# Mutations in a minibinder against a putative transcriptional regulator

The target was a putative transcriptional regulator from Spirochaetia.

Target sequence: MRSLKNHLDNKLKSKSFKEKFEEEKELVNISIELQSLREKKGLSQSDLAKKAHVTQQQLSKIENGINCNLSTFLKVCHALDLEISIKNRKLSA

Starting binder sequence: PSMEEKVKRFLKENGADPNKYYYMKDDEGGETLLEILKKILANDYNDEDDDEFPKAVRKGMRMIDKIFPDKVKNSDDAEEILAKLIDAIEN

A model of the two together, with the target as the first chain:
């Protein structure tokens, strides 16, 4: 019998698949963190969308890990009192 | 037992009301948990440019987070629970 791990391990041997999958996981991680922070601040999706000057639909997509334009993402982050910075990834030898 | 029965049992055994969460649809495509699981198990996606399997896994992880928020702090937690659910319906 096959599990998700077995399906995934075989597919991860493809460089193209690996890059797509890692992007999806990163989007999921970001979505979980933003939703958690919003809830910690006691804000509904409607409250945060209004504060960020985005639609509630736009915020819902972000909290489901769906791609959005960068300015929409930044508005939501700023409304949550987050700062965004760019860091280099660690290089392998 | 059917895939429906196995999914409902998994939900109940892990503290989620099957009458609510078995029928819940995702926000992106209006798909239920079962429909998403079927996509993950269907391994006949197109070649190297096919992104439907990674998207199906993302949708599954987001559904797991919505169903079991107390058990999920990151994508690795959601992936682990999703893997256990797939294991349960395949056995």
């Amino acid at each position: 019998m096959r599990s998700l791990k077995n399906h995934l391990d075989n597919k991860l041997k493809s460089k193209s698949f690996k890059e797509k999958f890692e992007e999806e996981k990163e989007l999921v991680n970001i979505s979980i963190e933003l939703q958690s922070l919003r809830e910690k601040k006691g804000l509904s999706q409607s409250d945060l969308a209004k504060k960020a000057h985005v639609t509630q639909q736009q915020l819902s997509k972000i909290e489901n890990g769906i791609n959005c334009n960068l300015s929409t993402f930044l508005k939501v982050c700023h409304a949550l009192d987050l700062e965004i910075s760019i860091k280099n990834r660690k290089l392998s030898a | 037992p059917s895939m429906e029965e196995k999914v409902k049992r998994f939900l109940k055994e892990n503290g989620a009301d099957p009458n609510k969460y078995y029928y819940m649809k995702d926000d992106e495509g209006g798909e239920t948990l079962l429909e998403i699981l079927k996509k993950i198990l269907a391994n006949d996606y197109n070649d190297e440019d096919d992104d439907e399997f990674p998207k199906a896994v993302r949708k599954g992880m987001r559904m797991i987070d919505k169903i079991f928020p107390d058990k999920v702090k990151n994508s690795d937690d959601a992936e682990e629970i999703l893997a256990k659910l797939i294991d349960a319906i395949e056995n």

All structures, and all gains, losses and ties in affinity, were computed rather than measured.

## Asp49→Ile + Arg58→Ala + Glu79→Arg

In the starting binder, the first reference, Asp49 grazed target Lys20, while Arg58 and Glu79 formed salt bridges with target Glu24 and Lys25, respectively. Replacing all three left predicted affinity about the same. Both bridges disappeared, but a new one between binder Asp47 and target Lys11 may have compensated. The mutations were not kept.

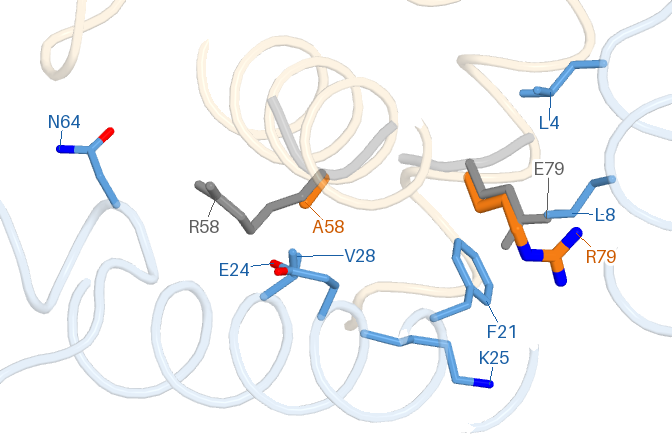
Arg58→Ala + Glu79→Arg near target Glu24 and Lys25, with old side chains gray, new ones orange and target residues blue. These views use one predicted model apiece and draw its polar contacts as dashes; the text counts only contacts that most of the models share.

## Leu82→Tyr + Ile86→Trp

Aromatic residues replaced binder Leu82 and Ile86, both of which rested against target Leu4. The variant was predicted to bind about equally well, so the reference stood. Both rings met Leu4, and the tryptophan also reached target Ser3 and hydrogen-bonded to the Arg2 backbone, without evident benefit.

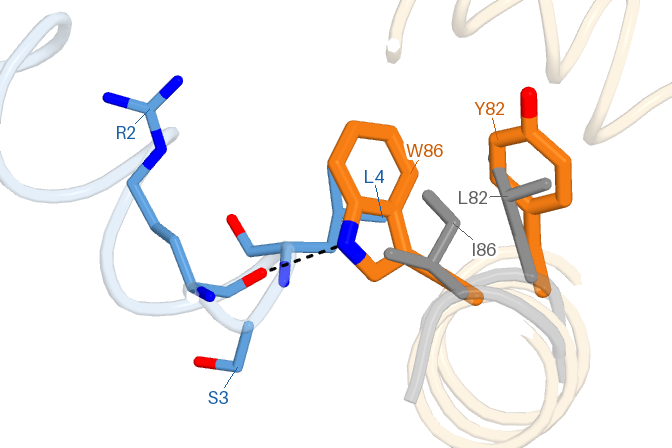
Leu82→Tyr + Ile86→Trp beside target Arg2, Ser3 and Leu4.

## Val57→Leu

Val57, in binder helix 4, lay against target Phe21. With leucine there, predicted affinity was higher, and this variant became the reference. The longer side chain touched both Phe21 and Leu4 of the target, probably filling the hydrophobic space between them better. Binder Asp44 also gained contacts with target Arg2 and His7.

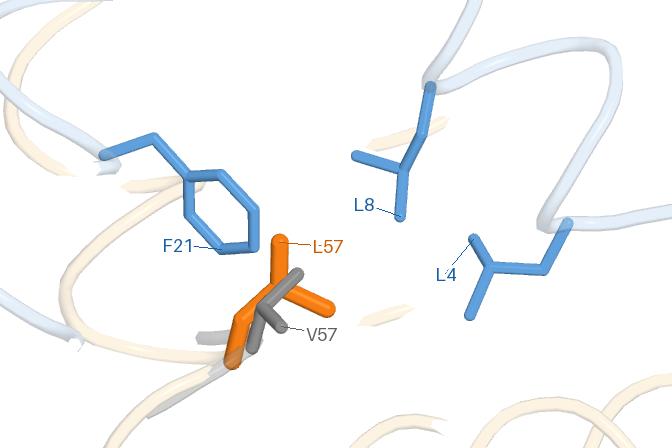
Val57→Leu among target Leu4, Leu8 and Phe21.

## Asp50→Ser

Serine replaced binder Asp50, a helix 4 residue in contact with target Lys20. Predicted affinity hardly moved, and the reference was retained. Serine only brushed the lysine, suggesting that this contact contributed little.

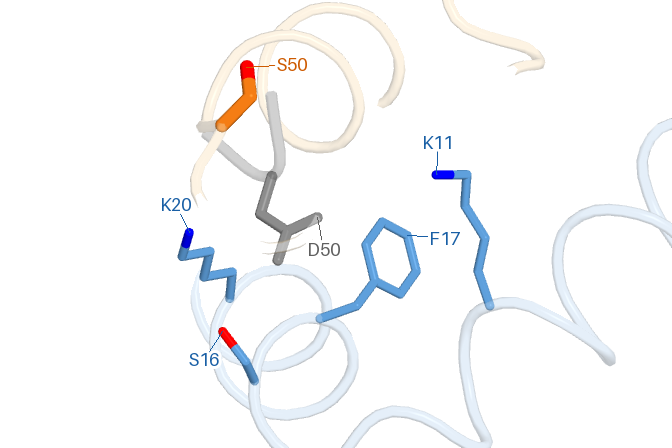
Asp50→Ser near target Lys11, Phe17 and Lys20.

## Tyr45→Ala + Lys55→Arg + Leu57→Tyr

Binder Tyr45 and Lys55 scarcely reached target Arg2 and Glu24, respectively, whereas Leu57 sat against target Leu4 and Phe21. The triple variant was expected to be a much weaker binder and was dropped. Binder Tyr57 kept the leucine's partners, but Asp44 lost its bonds to target Arg2 and His7. A bulky, partly polar ring may have fitted poorly, although the other mutations could have contributed.

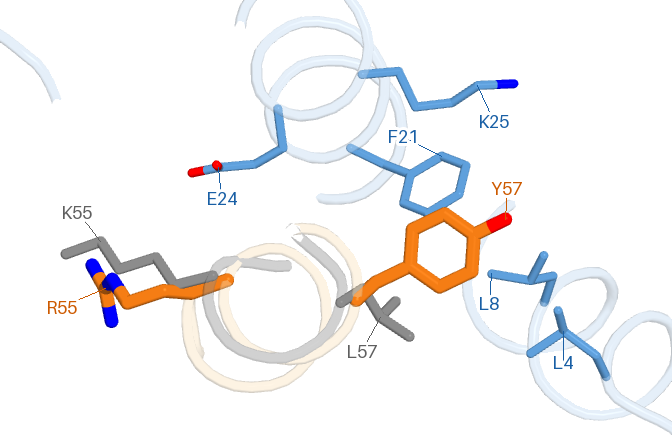
Lys55→Arg + Leu57→Tyr with target Leu4, Phe21 and Glu24.

## Ser75→Tyr

Ser75, in binder helix 5, touched target Lys25 and Val28 and hydrogen-bonded to Asn29 through both backbone and side chain. With tyrosine, predicted affinity was far lower, so serine stayed. The ring reached target Phe21, but the side-chain bond vanished, as did contacts of binder Met61 and Arg62 with target Lys25 and Val28. Tyrosine probably crowded a closely fitted site.

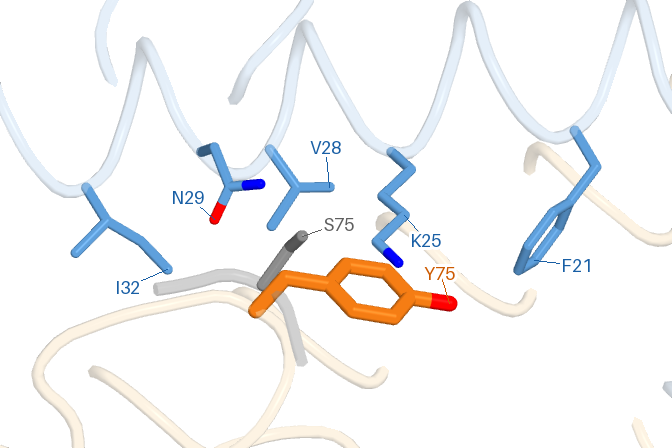
Ser75→Tyr beside target Phe21, Lys25, Val28 and Asn29.

## Leu57→Arg

Arginine replaced the binder leucine that spanned target Leu4 and Phe21. This variant was predicted to bind much worse and was discarded. The arginine lost Leu4 and only skimmed Phe21, consistent with the cost of placing a charge in a hydrophobic patch.

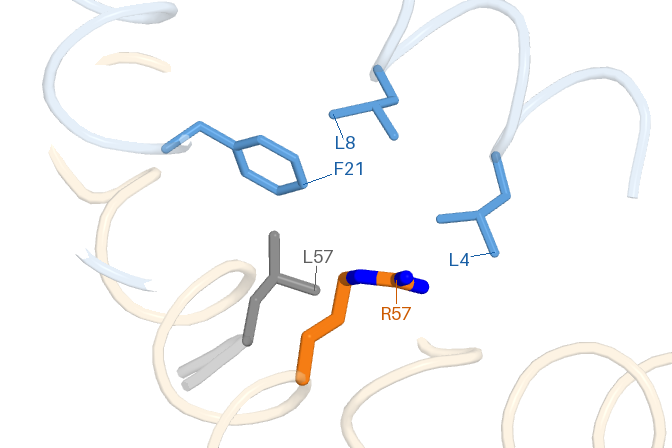
Leu57→Arg among target Leu4, Leu8 and Phe21.

## Arg58→Tyr + Lys73→Gln

Binder Arg58 paired with target Glu24 and contacted Val28, Asn64 and Gly65; Lys73, in a binder loop, grazed target Ile32. Predicted affinity was much lower after the two mutations, and the reference stood. The complex could not be modelled reliably, so contacts offered no explanation. Since alanine had been tolerated at position 58 in another combination, losing the salt bridge was probably not the whole cause.

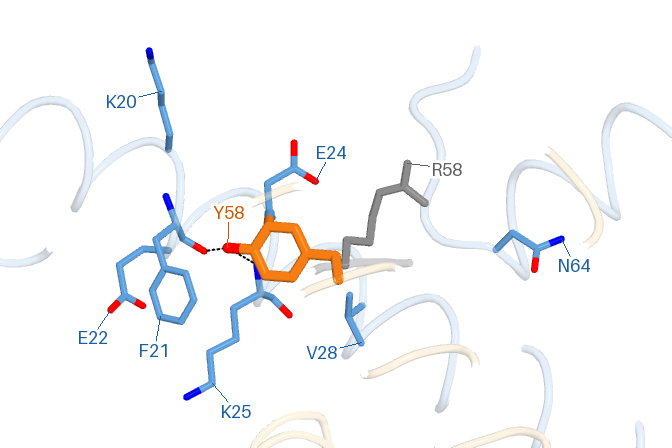
Arg58→Tyr with target Glu24, Val28 and Asn64.

## Ser75→Ala + Glu90→Gln

Both mutations lay in binder helix 5, where Ser75 bonded to target Asn29 and Glu90 lightly touched target Arg2. Expected to be a stronger binder, this variant became the reference. Alanine preserved the serine's packing and backbone bond, while glutamine hydrogen-bonded to the backbones of target Met1 and Arg2. Binder Asp44 lost its contacts. Either the small nonpolar side chain or the new bonds could have supplied the gain.

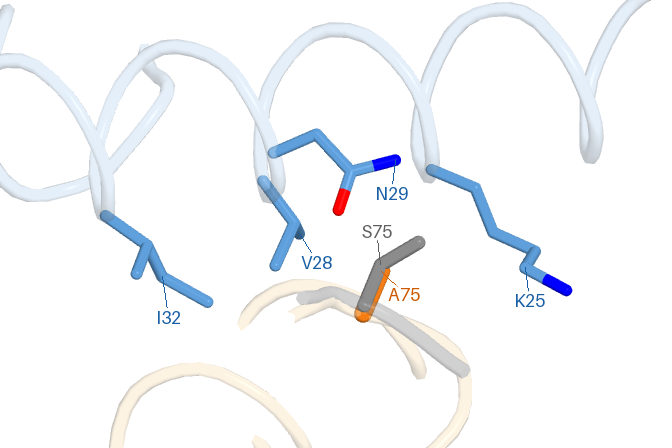
Ser75→Ala beside target Lys25, Val28 and Asn29.

## Glu28→Asp

Binder loop residue Glu28 leaned on target Ile66. Shortening it to aspartate made no appreciable difference to predicted affinity, and glutamate was retained. Aspartate added a contact with target Asn64 but kept the same charge and the original partner, which may explain the tie.

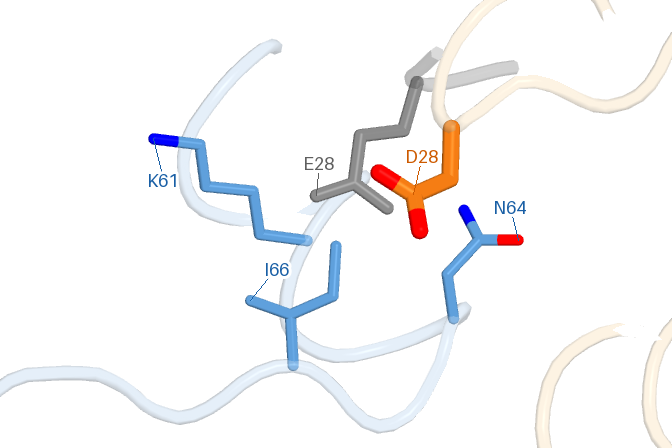
Glu28→Asp near target Lys61, Asn64 and Ile66.

## Asp44→Ile

Asp44, in binder helix 3, now had no stable contact with the target. The isoleucine variant was predicted to bind better and took over as the reference. The new residue nestled against target Arg2, Leu4 and His7, and its binder neighbours Asn43 and Tyr45 gained hydrogen bonds. Added packing, removal of an unpaired charge, or both may have helped.

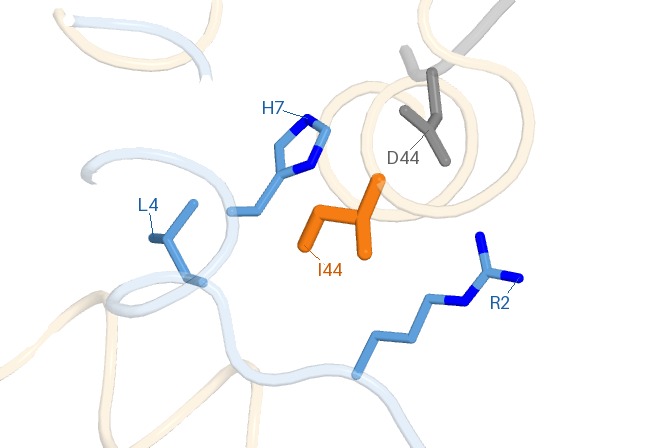
Asp44→Ile near target Arg2, Leu4 and His7, with the old binder superimposed on the new pose.

## Asn19→Glu + Pro54→Leu + Glu79→Met

Binder Asn19 made no consistent contact, Pro54 met target Phe17 and Lys20, and binder Glu79 touched target Phe21 and paired with Lys25. Together the mutations gave higher predicted affinity, and all entered the reference. Leucine additionally reached target Phe21 and Glu24, methionine kept Phe21 without the salt bridge, and the new glutamate found no partner. Leucine's broader packing and greater helix propensity were plausible causes, but its effect was not isolated.

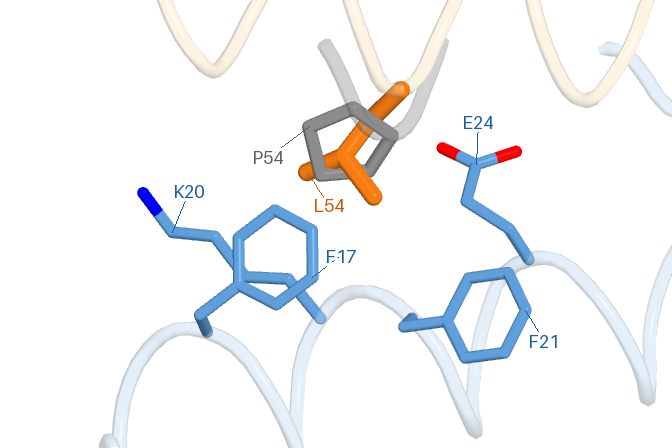
Pro54→Leu against target Phe17, Lys20, Phe21 and Glu24.

## Asn43→Ser

Asn43, in binder helix 3, hydrogen-bonded to target His7 through backbone and side chain. The serine variant was expected to bind about as well and was not adopted. Serine made only glancing contact with the histidine, so those bonds appeared dispensable.

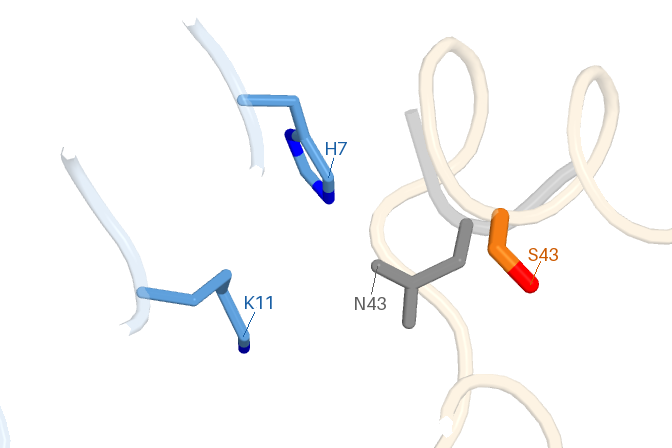
Asn43→Ser near target His7 and Lys11.

## Gln90→Lys

Binder Gln90 lay against target Met1 and bonded to the Arg2 backbone. Lysine left predicted affinity essentially unchanged, and glutamine stayed. The lysine kept both interactions and also bonded to the Met1 backbone, suggesting that either long hydrogen-bond donor could serve.

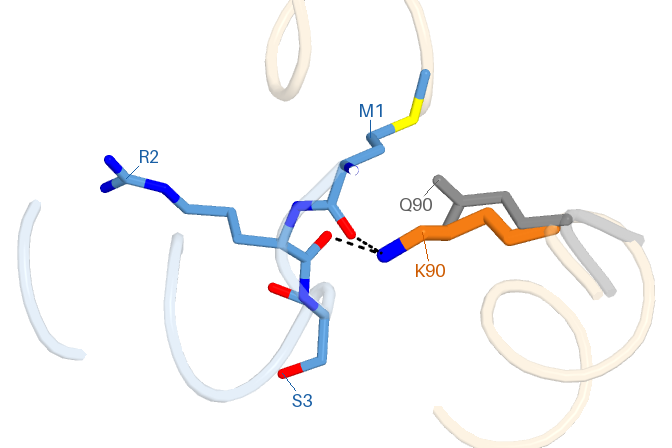
Gln90→Lys beside target Met1, Arg2 and Ser3.

## Lys71→Val + Asn74→Asp + Ala83→Glu

In a binder loop, Lys71 had no regular partner and Asn74 brushed target Asn29 and Ile32; in helix 5, binder Ala83 touched target Leu4. Predicted binding was similar with all three replaced, leaving the reference in place. The loop remained peripheral, and the glutamate added a contact with target Lys5 that seemingly counted for little.

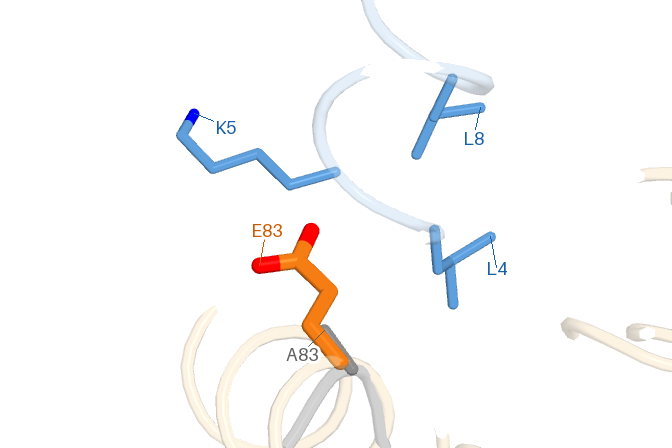
Ala83→Glu near target Leu4, Lys5 and Leu8.

## Ile44→Gln

Glutamine replaced binder Ile44, which contacted target Arg2, Leu4 and His7. Predicted affinity stayed about level, and isoleucine was kept. Glutamine held only His7, while binder Asp47 and Phe53 gained contacts with target Lys11. The earlier gain at position 44 may therefore have owed more to removing aspartate than to hydrophobic packing.

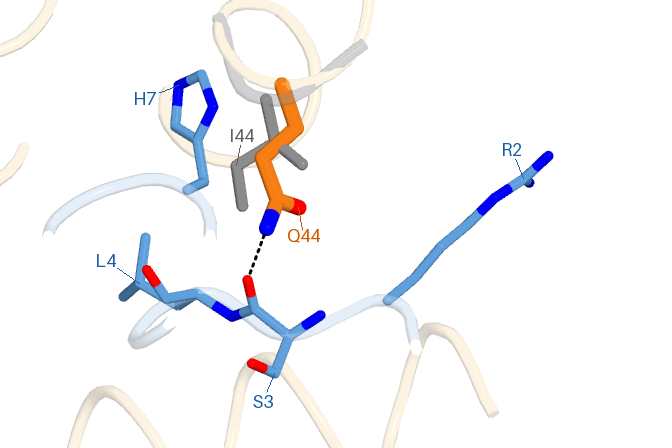
Ile44→Gln beside target Arg2, Leu4 and His7.

## The final design and the target's preferences

The best design carried Asn19→Glu + Asp44→Ile + Pro54→Leu + Val57→Leu + Ser75→Ala + Glu79→Met + Glu90→Gln. Its interface was modelled with confidence, and its predicted affinity was far higher than that of the starting binder.

Final binder sequence: PSMEEKVKRFLKENGADPEKYYYMKDDEGGETLLEILKKILANIYNDEDDDEFLKALRKGMRMIDKIFPDKVKNADDAMEILAKLIDAIQN

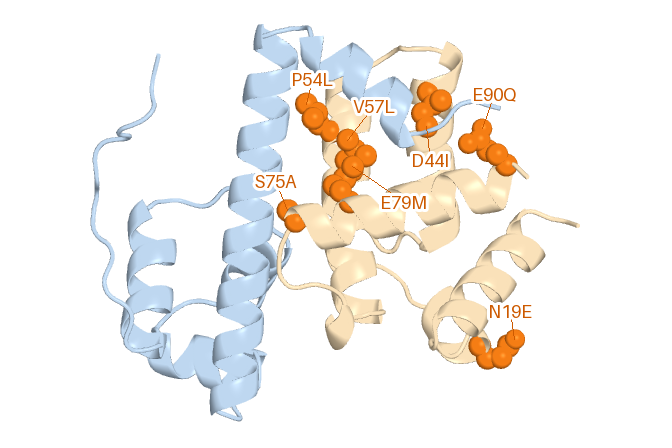
The final complex, with the target pale blue, the binder pale orange and side chains that differ from the start as orange spheres.

The predictions favored a hydrophobic core, with binder Phe53, Leu54, Leu57 and Met79 covering target Leu4, Phe17 and Phe21. Leucine was the best residue tried at binder position 57 and belonged to a favorable combination at 54. Position 75 suited a small side chain, alanine or serine, and position 44 an uncharged one, isoleucine or glutamine.

Around this core, binder Asp51, Arg58 and Asp76 paired with target Lys20, Glu24 and Lys25, and glutamine or lysine at binder position 90 bonded to the target's N-terminal backbone. Several polar contacts could be exchanged at little predicted cost, and extra contacts alone did not ensure a gain. The predictions disfavored arginine at binder position 57 and tyrosine at 75 and, less certainly because other mutations accompanied them, tyrosine at 57 or 58.